An arginine stands out on this thioredoxin family protein from a Spirochaetales bacterium, offering a positive charge right beside the aromatic rings of a tyrosine and a phenylalanine. The binder is an antibody Fv. All structures and binding outcomes here are computational estimates, and none has been measured.

Target: MESSALSEIRTWVDDNQLTLLVFTTPDCGVCNALKPKIEQLAEGHELLQVRYVDMEATPEIAGQYGVFAVPVYILSVQGREAIRFARYFGVHEIEDAVERYSSLLQDN

Starting design: VH: EVQLQQSGAELVKPGASVKISCKASGYTFTDYDMNWVKQSRGKSLEWIGYIYPSDGETNYNQRFKGKATLTVDKSSSTAYIQLNSLTSEDSAVYYCARLHFRRDLGMDYWGQGTSVTVSS VL: DIVMTQTTSSLSASLGDRVTISCRASQDISDGLNWYQQKPDGTVKLLLYYTSRLQSGVPSRFSGSGSGTDYSLTISNLEPEDIATYYCQQLIDLPKTFGGGTKLEIK

A model of the two together, with the target as the first chain:
Amino acid sequence: MESSALSEIRTWVDDNQLTLLVFTTPDCGVCNALKPKIEQLAEGHELLQVRYVDMEATPEIAGQYGVFAVPVYILSVQGREAIRFARYFGVHEIEDAVERYSSLLQDN
Amino acid sequence: EVQLQQSGAELVKPGASVKISCKASGYTFTDYDMNWVKQSRGKSLEWIGYIYPSDGETNYNQRFKGKATLTVDKSSSTAYIQLNSLTSEDSAVYYCARLHFRRDLGMDYWGQGTSVTVSS
Amino acid sequence: DIVMTQTTSSLSASLGDRVTISCRASQDISDGLNWYQQKPDGTVKLLLYYTSRLQSGVPSRFSGSGSGTDYSLTISNLEPEDIATYYCQQLIDLPKTFGGGTKLEIK
């Protein structure tokens, strides 16, 4: 039986055209540094919705997504995971992916 | 109590390979990524890459792909870097350094460094 | 690559002085910056992470500040053990680049 928090996240992914699910912890320096970059990215892309999961507060949600490190960014397109950024990535890769999928969705 | 003990200095010929060890103690080896950093004489630090000990997944700085190979032995809590096709440009001190992948507080503990000298 | 610049490569100061070491990024790094100390014997320690957070065991005479592209490490009341080279490192993009270092000498 999945928790109400996990169910809410899955519904949110299904209900939105472009979602970025972000796994963080409070002490993660990279996570904190990237947060304003991600928020600025969301302001520039109308379709993009962003949600944060604190892995220390809800480790069971991270487990259900197979997330073992922070930060992790999961970009879903029309309810389906398109790309996952974990361990080895830079902020520019997230920005490029969001731009690409946002453009494809708006062109259709 | 956290300790990263590296193997000793290496003097090697051009074209050879060298393998440096980094033995971890005082913490849960699989809770931390093991990073490797190069420092050429009198120069800045260069990040080489890291390995995730739990599954052996590696990630490399593009400048070191083909030069460096990272491995671990979980049973001995030891990380390794192998440097191939050595040239004088590979002469440097090589450090291992851990990083907690869930907290990312930076590379908080470093090995003592291993000097590699490639003689012409 | 994000270029990290420490324009002062070497600095001399007296015991008890206040010293500021600068680090500039080629683009906004949103406080995603660590400071490392390398002693003359080669040992390296993390001093600060996320610009201003002190690592456990680091004396409070070390402090960090800055935003955007401009950051600094301040050492108040210099002590002999502060003879070292100080490196900044950015955390937001790969490769995780370091500054060129600032060597601190005490006269």
């Amino acid at each position: 039986m999945e928790s109400s928090a996990l169910s809410e996240i899955r519904t949110w992914v299904d209900d939105n055209q472009l979602t970025l699910l972000v796994f963080t912890t409070p002490d993660c320096g990279v996570c904190n540094a990237l947060k304003p970059k991600i928020e600025q990215l969301a302001e520039g892309h109308e379709l993009l919705q962003v949600r944060y999961v604190d892995m220390e507060a809800t480790p069971e949600i991270a487990g259900q997504y197979g997330v073992f490190a922070v930060p992790v960014y999961i970009l879903s397109v029309q309810g389906r995971e398109a790309i996952r950024f974990a361990r080895y990535f830079g902020v520019h890769e997230i920005e490029d992916a969001v731009e690409r999928y946002s453009s494809l969705l708006q062109d259709n | 109590e956290v300790q990263l003990q590296q193997s000793g200095a290496e003097l090697v010929k051009p074209g050879a390979s060298v393998k440096i060890s980094c033995k971890a103690s005082g913490y849960t080896f699989t809770d931390y990524d093991m990073n490797w950093v190069k420092q050429s004489r009198g120069k800045s630090l260069e990040w080489i890459g890291y390995i995730y000990p739990s599954d052996g997944e590696t990630n490399y700085n593009q400048r070191f792909k083909g030069k460096a190979t990272l491995t671990v032995d979980k049973s001995s809590s030891t990380a390794y870097i192998q440097l191939n096709s050595l040239t004088s440009e590979d002469s440097a001190v090589y450090y291992c350094a851990r990083l907690h992948f869930r907290r990312d507080l930076g590379m908080d503990y470093w090995g003592q460094g291993t000097s590699v000298t490639v003689s012409s | 690559d994000i270029v990290m610049t420490q324009t002062t490569s070497s600095l001399s100061a007296s015991l008890g002085d206040r010293v500021t070491i600068s680090c500039r990024a080629s683009q906004d790094i949103s406080d995603g910056l660590n400071w490392y100390q390398q002693k003359p014997d080669g040992t390296v320690k993390l001093l600060l992470y996320y610009t201003s957070r002190l690592q456990s065991g680091v004396p409070s005479r070390f402090s960090g500040s800055g935003s955007g592209t401009d950051y600094s490490l301040t050492i108040s009341n210099l002590e002999p053990e502060d003879i070292a080279t100080y490196y900044c490192q950015q955390l937001i993009d790969l490769p995780k680049t370091f500054g060129g270092g600032t060597k601190l000498e005490i006269k």

Numbering runs sequentially along each chain, without an antibody numbering scheme. Binder residues are marked heavy or light, and all others belong to the target.

The site includes loops at T25–C28, F68–P71 and R87–G90, with helical residues between G29 and K37 and at V91–E93. The starting design is the first running best.

## Variant 1: heavy 104

The mutation is D to S at heavy position 104, in CDR-H3. Modelled in complex with the target, this variant is seemingly a much weaker binder. The aspartate packs against target V30, whereas the serine variant cannot be placed reliably. Lost size or charge may matter in this background, but the contacts do not settle it.

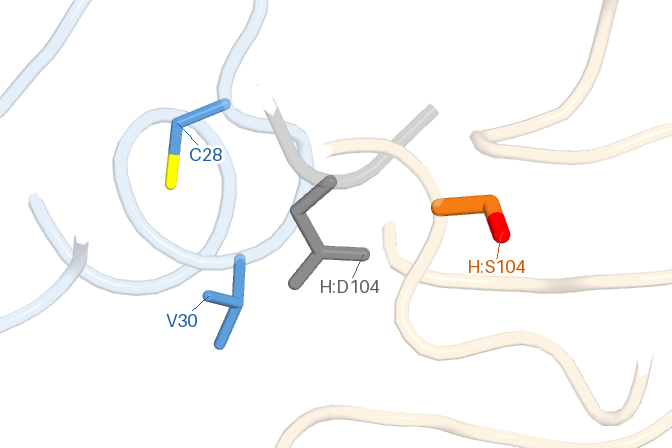
Heavy D to S at position 104 near target C28 and V30, with the old side chain gray, the new one orange and target residues blue. These views use one predicted model apiece and draw its polar contacts as dashes; the text goes by what most predictions agree on, which may be fewer bonds.

## Variant 2: light 50

With Y to W at light position 50, in CDR-L2, affinity is estimated to be far lower than that of the running best. The tyrosine lies against target G29, N32 and A33. No dependable complex emerges with tryptophan, whose larger ring may not fit so close to the helix.

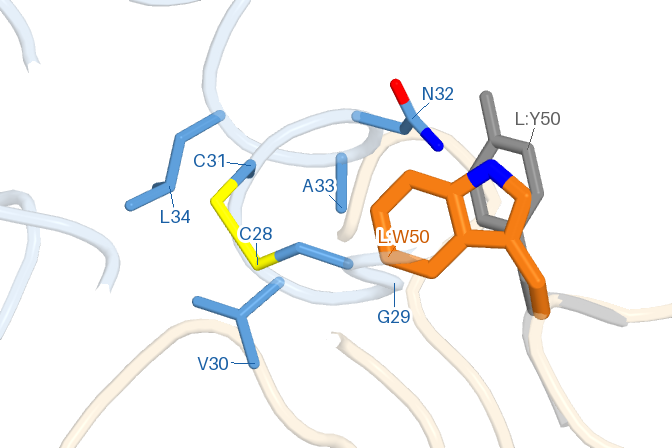
Light Y to W at position 50, overlaid on the earlier pose, beside target C28 through L34.

## Variant 3: heavy 50

Given Y to F at heavy position 50, in CDR-H2, the model would expect essentially unaltered binding. Phenylalanine still packs on target R87 but lacks the tyrosine's hydrogen bond to its backbone. The hydroxyl therefore looks dispensable. The starting design remains the running best.

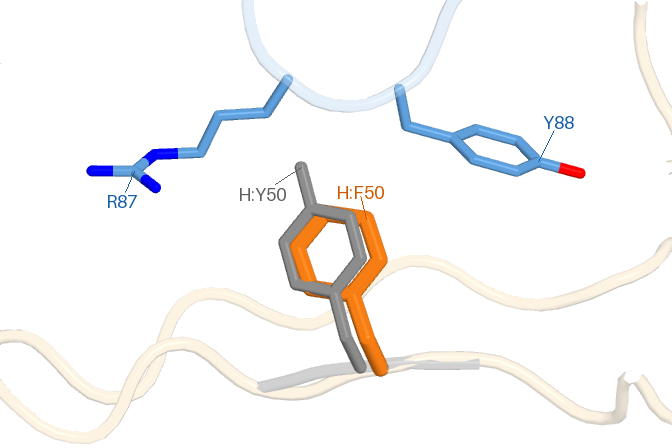
Heavy Y to F at position 50, with target R87 and Y88.

## Variant 4: light 30

The variant with S to A at light position 30, in CDR-L1, probably binds far less strongly, according to the prediction. Serine rests against target A33, and with alanine the binding arrangement becomes uncertain. The hydroxyl may be useful here, although it makes no identified hydrogen bond to the target.

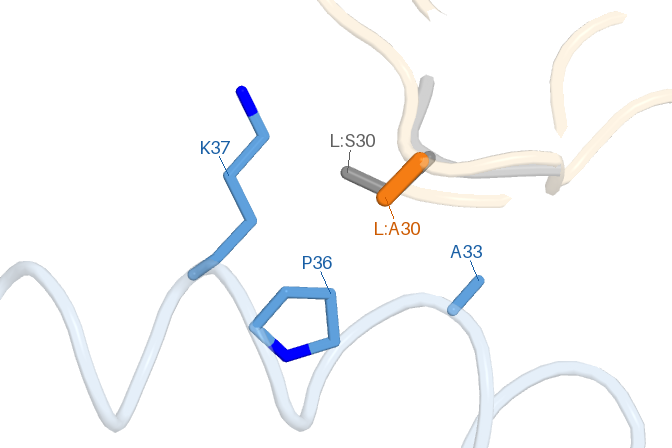
Light S to A at position 30, near target A33, P36 and K37.

## Variant 5: light 93

Changing D to Y at light position 93, in CDR-L3, gives a modelled variant that seems a much weaker binder. The aspartate packs along target G90, V91 and H92, hydrogen-bonding to H92 and the V91 backbone. Backbone amides at the start of a helix often welcome a small, negative acceptor. Tyrosine is plausibly a poor substitute, and it yields no reliable pose.

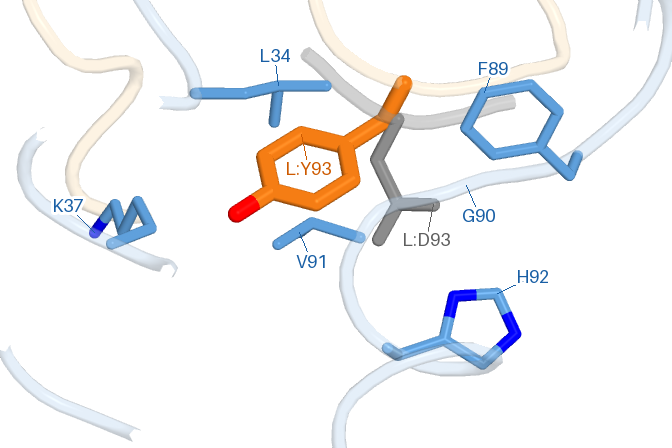
Light D to Y at position 93, superimposed on the earlier pose, with target L34, K37 and F89 through H92.

## Variant 6: light 28

For D to W at light position 28, in CDR-L1, estimated affinity falls far below that of the running best. The aspartate holds target K37 through a salt bridge and a hydrogen bond from its own backbone. Tryptophan removes the charge and adds bulk, and either could explain why the complex no longer settles.

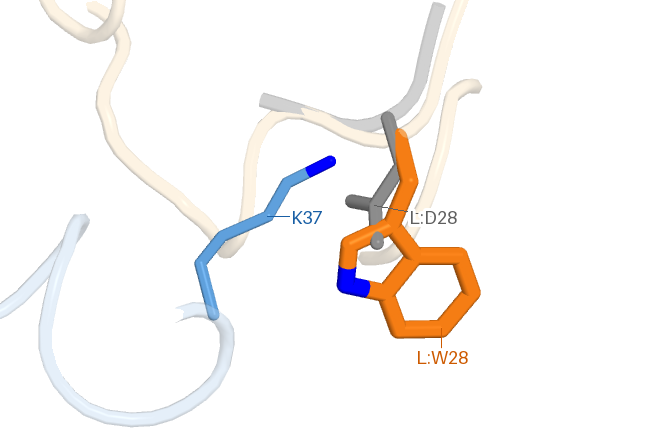
Light D to W at position 28, beside target K37.

## Variant 7: heavy 50 and 101, light 28 and 53

This variant combines heavy Y to D at position 50 and F to S at 101 with light D to W at 28 and R to Q at 53. The model would expect greatly diminished binding and offers no trustworthy pose. Heavy F101, in CDR-H3, ordinarily packs on target F68 and A69 and pairs backbones with V70. Losing its ring and the one against R87 could hurt, but the light 28 mutation is already damaging alone.

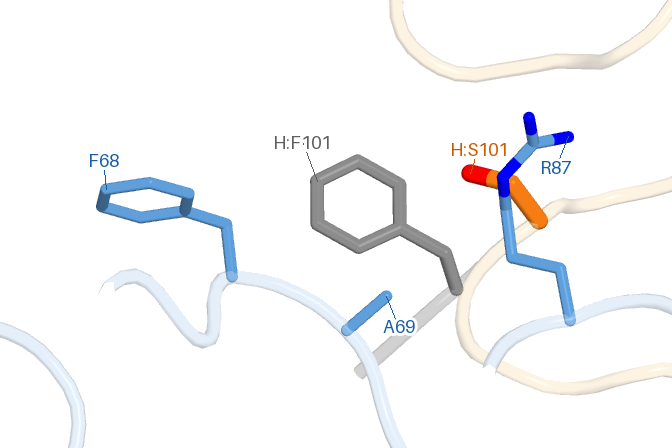
Heavy F to S at position 101, with target F68, A69 and R87.

## Variant 8: light 53

With R to L at light position 53, in CDR-L2, predicted binding is probably much weaker. The arginine only grazes target P26, D27 and N32, yet the leucine variant has no secure placement. Those faint contacts do not explain the drop, though attraction to D27 may contribute.

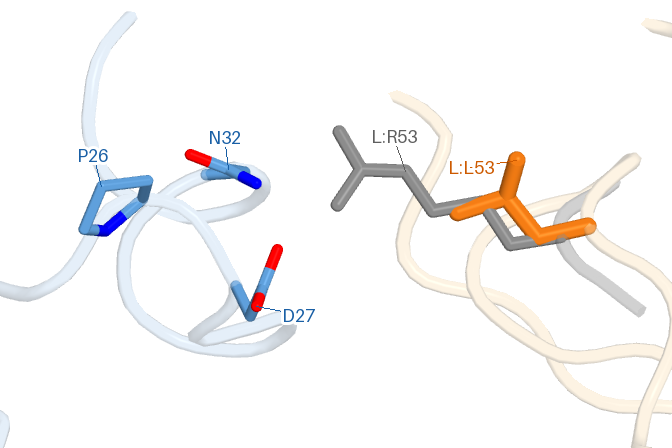
Light R to L at position 53, near target P26, D27 and N32.

## Variant 9: light 94

The variant with L to I at light position 94, in CDR-L3, is seemingly a far stronger binder when modelled with the target. Isoleucine keeps the packing on target Y88 and F89 and adds G90. It branches nearer the backbone than leucine, which may fit this loop more snugly. This variant becomes the running best.

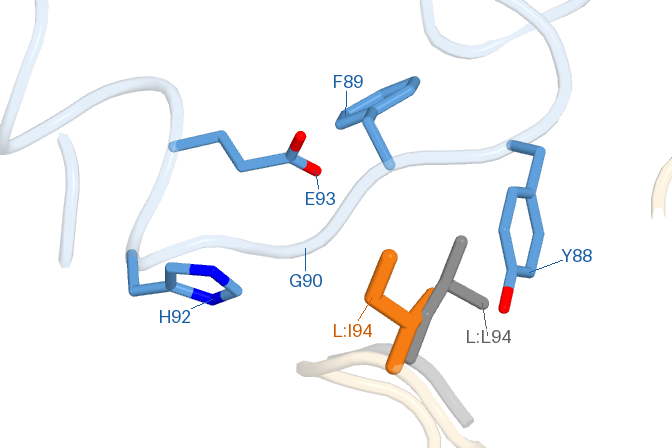
Light L to I at position 94, with target Y88, F89, G90, H92 and E93.

## Variant 10: light 30

With S to T at light position 30, affinity is estimated to exceed that of the running best. Threonine hydrogen-bonds to the target A33 backbone and packs on P36 and K37, although light D28 loses its salt bridge to K37. Together with the alanine result, this suggests that a hydroxyl suits the position and an added methyl improves the fit. The mutation is carried forward.

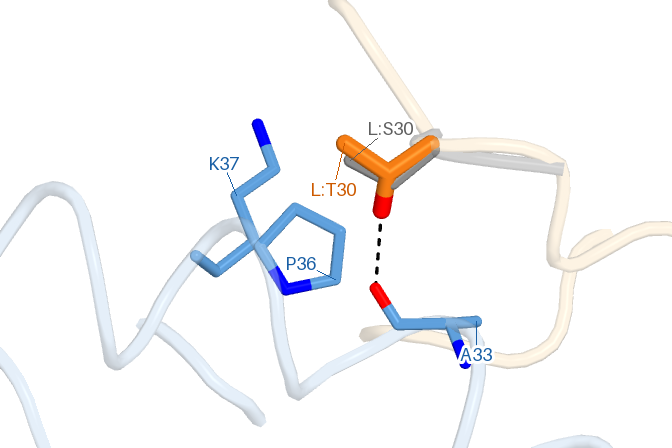
Light S to T at position 30, beside target A33, P36 and K37.

## Variant 11: heavy 52 and 104, light 50 and 91

Given heavy Y to R at position 52 and D to L at 104, plus light Y to H at 50 and L to Y at 91, the model would expect sharply diminished binding. In the running best, heavy Y52 packs on target F68 and R87, light Y50 lines the helix, and heavy D104 and light L91 meet V30. The variant cannot be positioned with confidence. Charge repulsion near R87 or crowding near V30 is plausible, but neither is isolated.

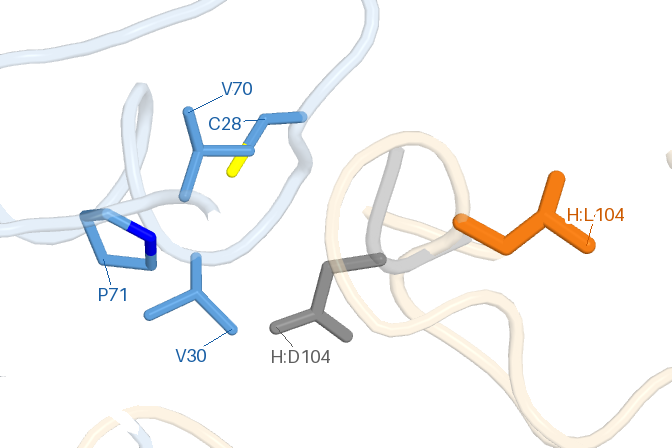
Heavy D to L at position 104, laid over the earlier pose, with target C28, V30, V70 and P71.

## Variant 12: heavy 104

D to S at heavy position 104 returns, now alongside light I94 and T30. This variant probably binds about as strongly as the running best, by the model's estimate. Serine gives up the aspartate's V30 packing and backbone bond with target G29, and packs on V70 instead. Light Y49 and R53 also engage target D27. The contrast with variant 1 suggests that tolerance depends on the surrounding interface. The mutation is not kept here.

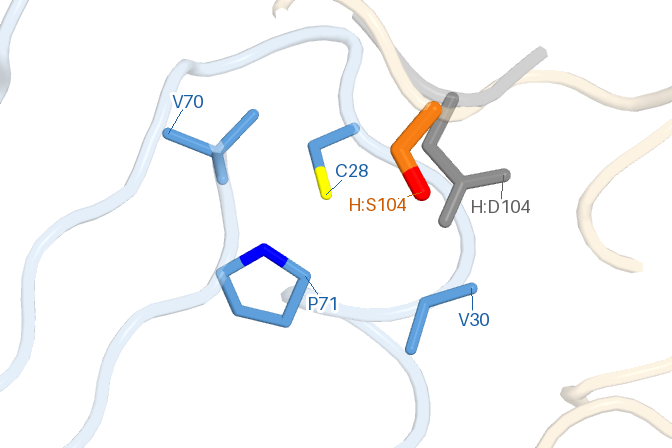
Heavy D to S at position 104, among target C28, V30, V70 and P71.

## Variant 13: heavy 103

Modelled with the target, the variant with R to K at heavy position 103, in CDR-H3, seems no different as a binder. Both positive side chains merely brush target T25, D27, C28, G29 and V70. Heavy R102 loses its backbone hydrogen bond to T25 at no evident cost. The running best stands.

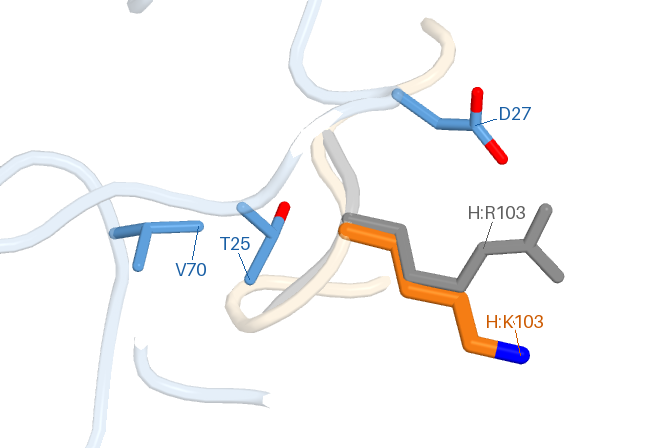
Heavy R to K at position 103, near target T25, D27 and V70.

## Variant 14: heavy 52, 57 and 103, light 30

The heavy mutations are Y to D at position 52, E to D at 57 and R to Y at 103, joined by light T to G at 30. Affinity is estimated to be far below that of the running best.

Heavy D52 gains a salt bridge to target R87, while the shorter heavy D57 loses one, and heavy Y103 makes only glancing contact. Light G30 gives up threonine's hold on the helix. Heavy F101, though unchanged, lets go of target F68, A69 and V70. These losses may outweigh the gains, with no single mutation clearly responsible.

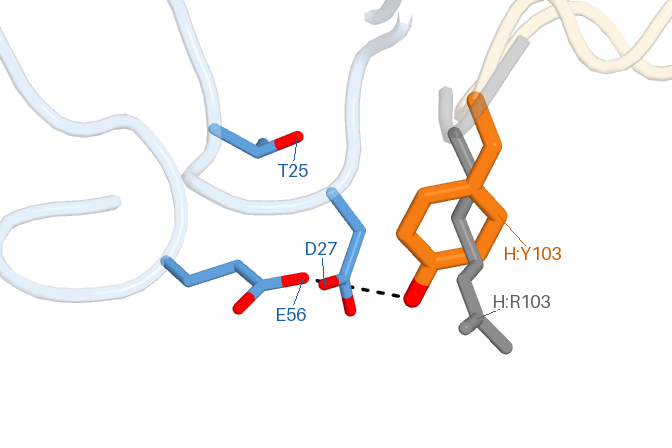
Heavy R to Y at position 103, with target T25, D27 and E56.

## Variant 15: heavy 50, 100, 103 and 104

Given heavy Y to F at position 50, H to D at 100, R to K at 103 and D to S at 104, the model would expect improved binding. Heavy F50 packs on target Y88 as well as R87, and heavy S104 packs on V70 and hydrogen-bonds to its backbone. Heavy F101 reaches R87 and light Y49 engages D27, while heavy E57 loses its salt bridge and heavy R102 its hydrogen bonds.

Heavy K103 stays peripheral, and neither residue at heavy 100, in CDR-H3, touches the target steadily. The aspartate might act through loop shape, but it is never tested alone. The credit belongs to the combination, and all four mutations are carried forward.

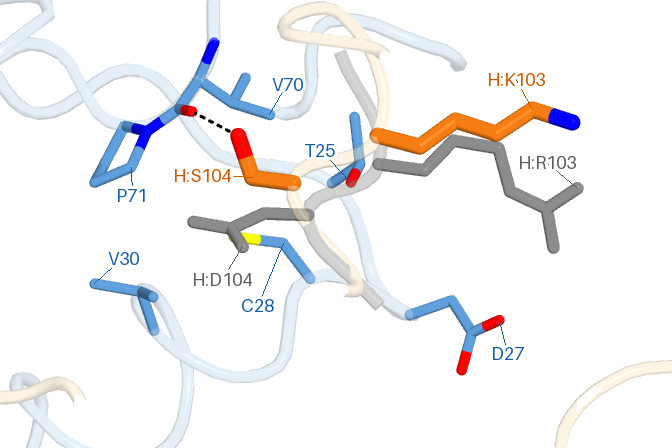
Heavy D to S at position 104 and R to K at 103, with target T25, D27, C28, V30, V70 and P71.

## Variant 16: heavy 52, 101 and 102, light 49

This variant has heavy Y to L at position 52, F to D at 101 and R to K at 102, plus Y to F at light framework position 49. The prediction is that it probably binds far less strongly.

Heavy L52 keeps target R87 but loses F68. Heavy D101 retains only A69, heavy K102 remains marginal, and heavy S104 releases V70. Light F49, lacking a hydroxyl, leaves D27. Weakened aromatic packing around F68 is a reasonable suspect, though the effects cannot be separated.

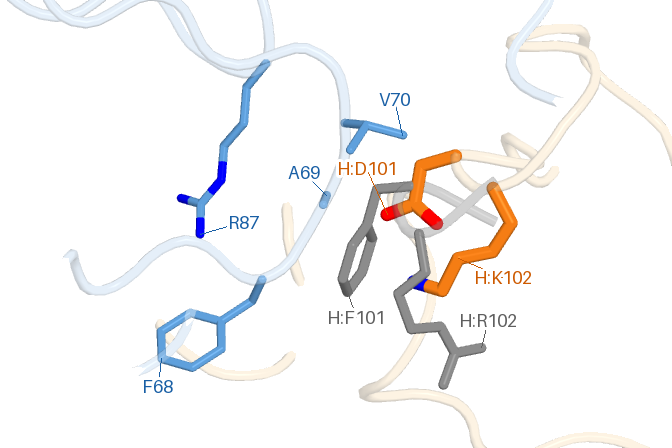
Heavy F to D at position 101 and R to K at 102, beside target F68, A69, V70 and R87.

## What the predictions favor

The best design is variant 15, which has a confidently modelled interface and is predicted to bind far better than the start. It carries light T30 and I94 with heavy F50, D100, K103 and S104.

Final design: VH: EVQLQQSGAELVKPGASVKISCKASGYTFTDYDMNWVKQSRGKSLEWIGFIYPSDGETNYNQRFKGKATLTVDKSSSTAYIQLNSLTSEDSAVYYCARLDFRKSLGMDYWGQGTSVTVSS VL: DIVMTQTTSSLSASLGDRVTISCRASQDITDGLNWYQQKPDGTVKLLLYYTSRLQSGVPSRFSGSGSGTDYSLTISNLEPEDIATYYCQQLIDIPKTFGGGTKLEIK

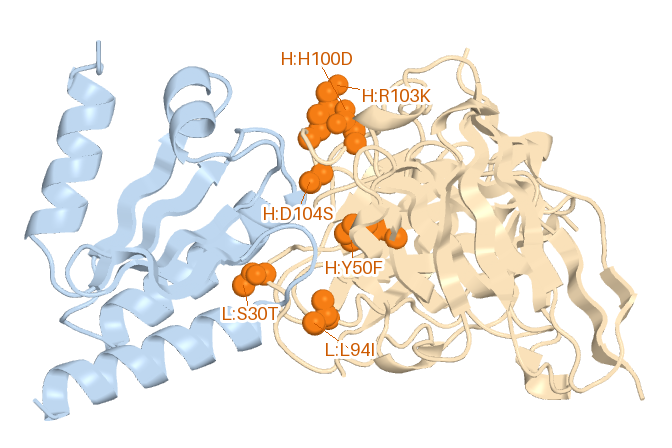
The whole final complex, with the target pale blue, the binder pale orange and side chains that differ from the start as orange spheres.

The clearest predicted gains come from small changes in shape: isoleucine at light 94 against target Y88–G90, and threonine at light 30 against A33, P36 and K37. The predictions also favor keeping a small acceptor at light 93 for target V91 and H92, tyrosine at light 50 along the helix, and aspartate at light 28 near K37.

Aromatic rings at heavy 50, 52 and 101 cover target F68, A69, R87 and Y88, although evidence for needing the latter two comes only from combined mutations. In the final model, heavy D33 supplies the countercharge to R87, heavy S104 bonds to V70, and light Y49 and R53 give D27 a hydrogen bond and a salt bridge.

The predictions argue against bulky aromatics at light 28 and 93, tryptophan at light 50, alanine at light 30 and leucine at light 53. They also caution against small polar replacements for the heavy-chain rings, even when a new salt bridge forms.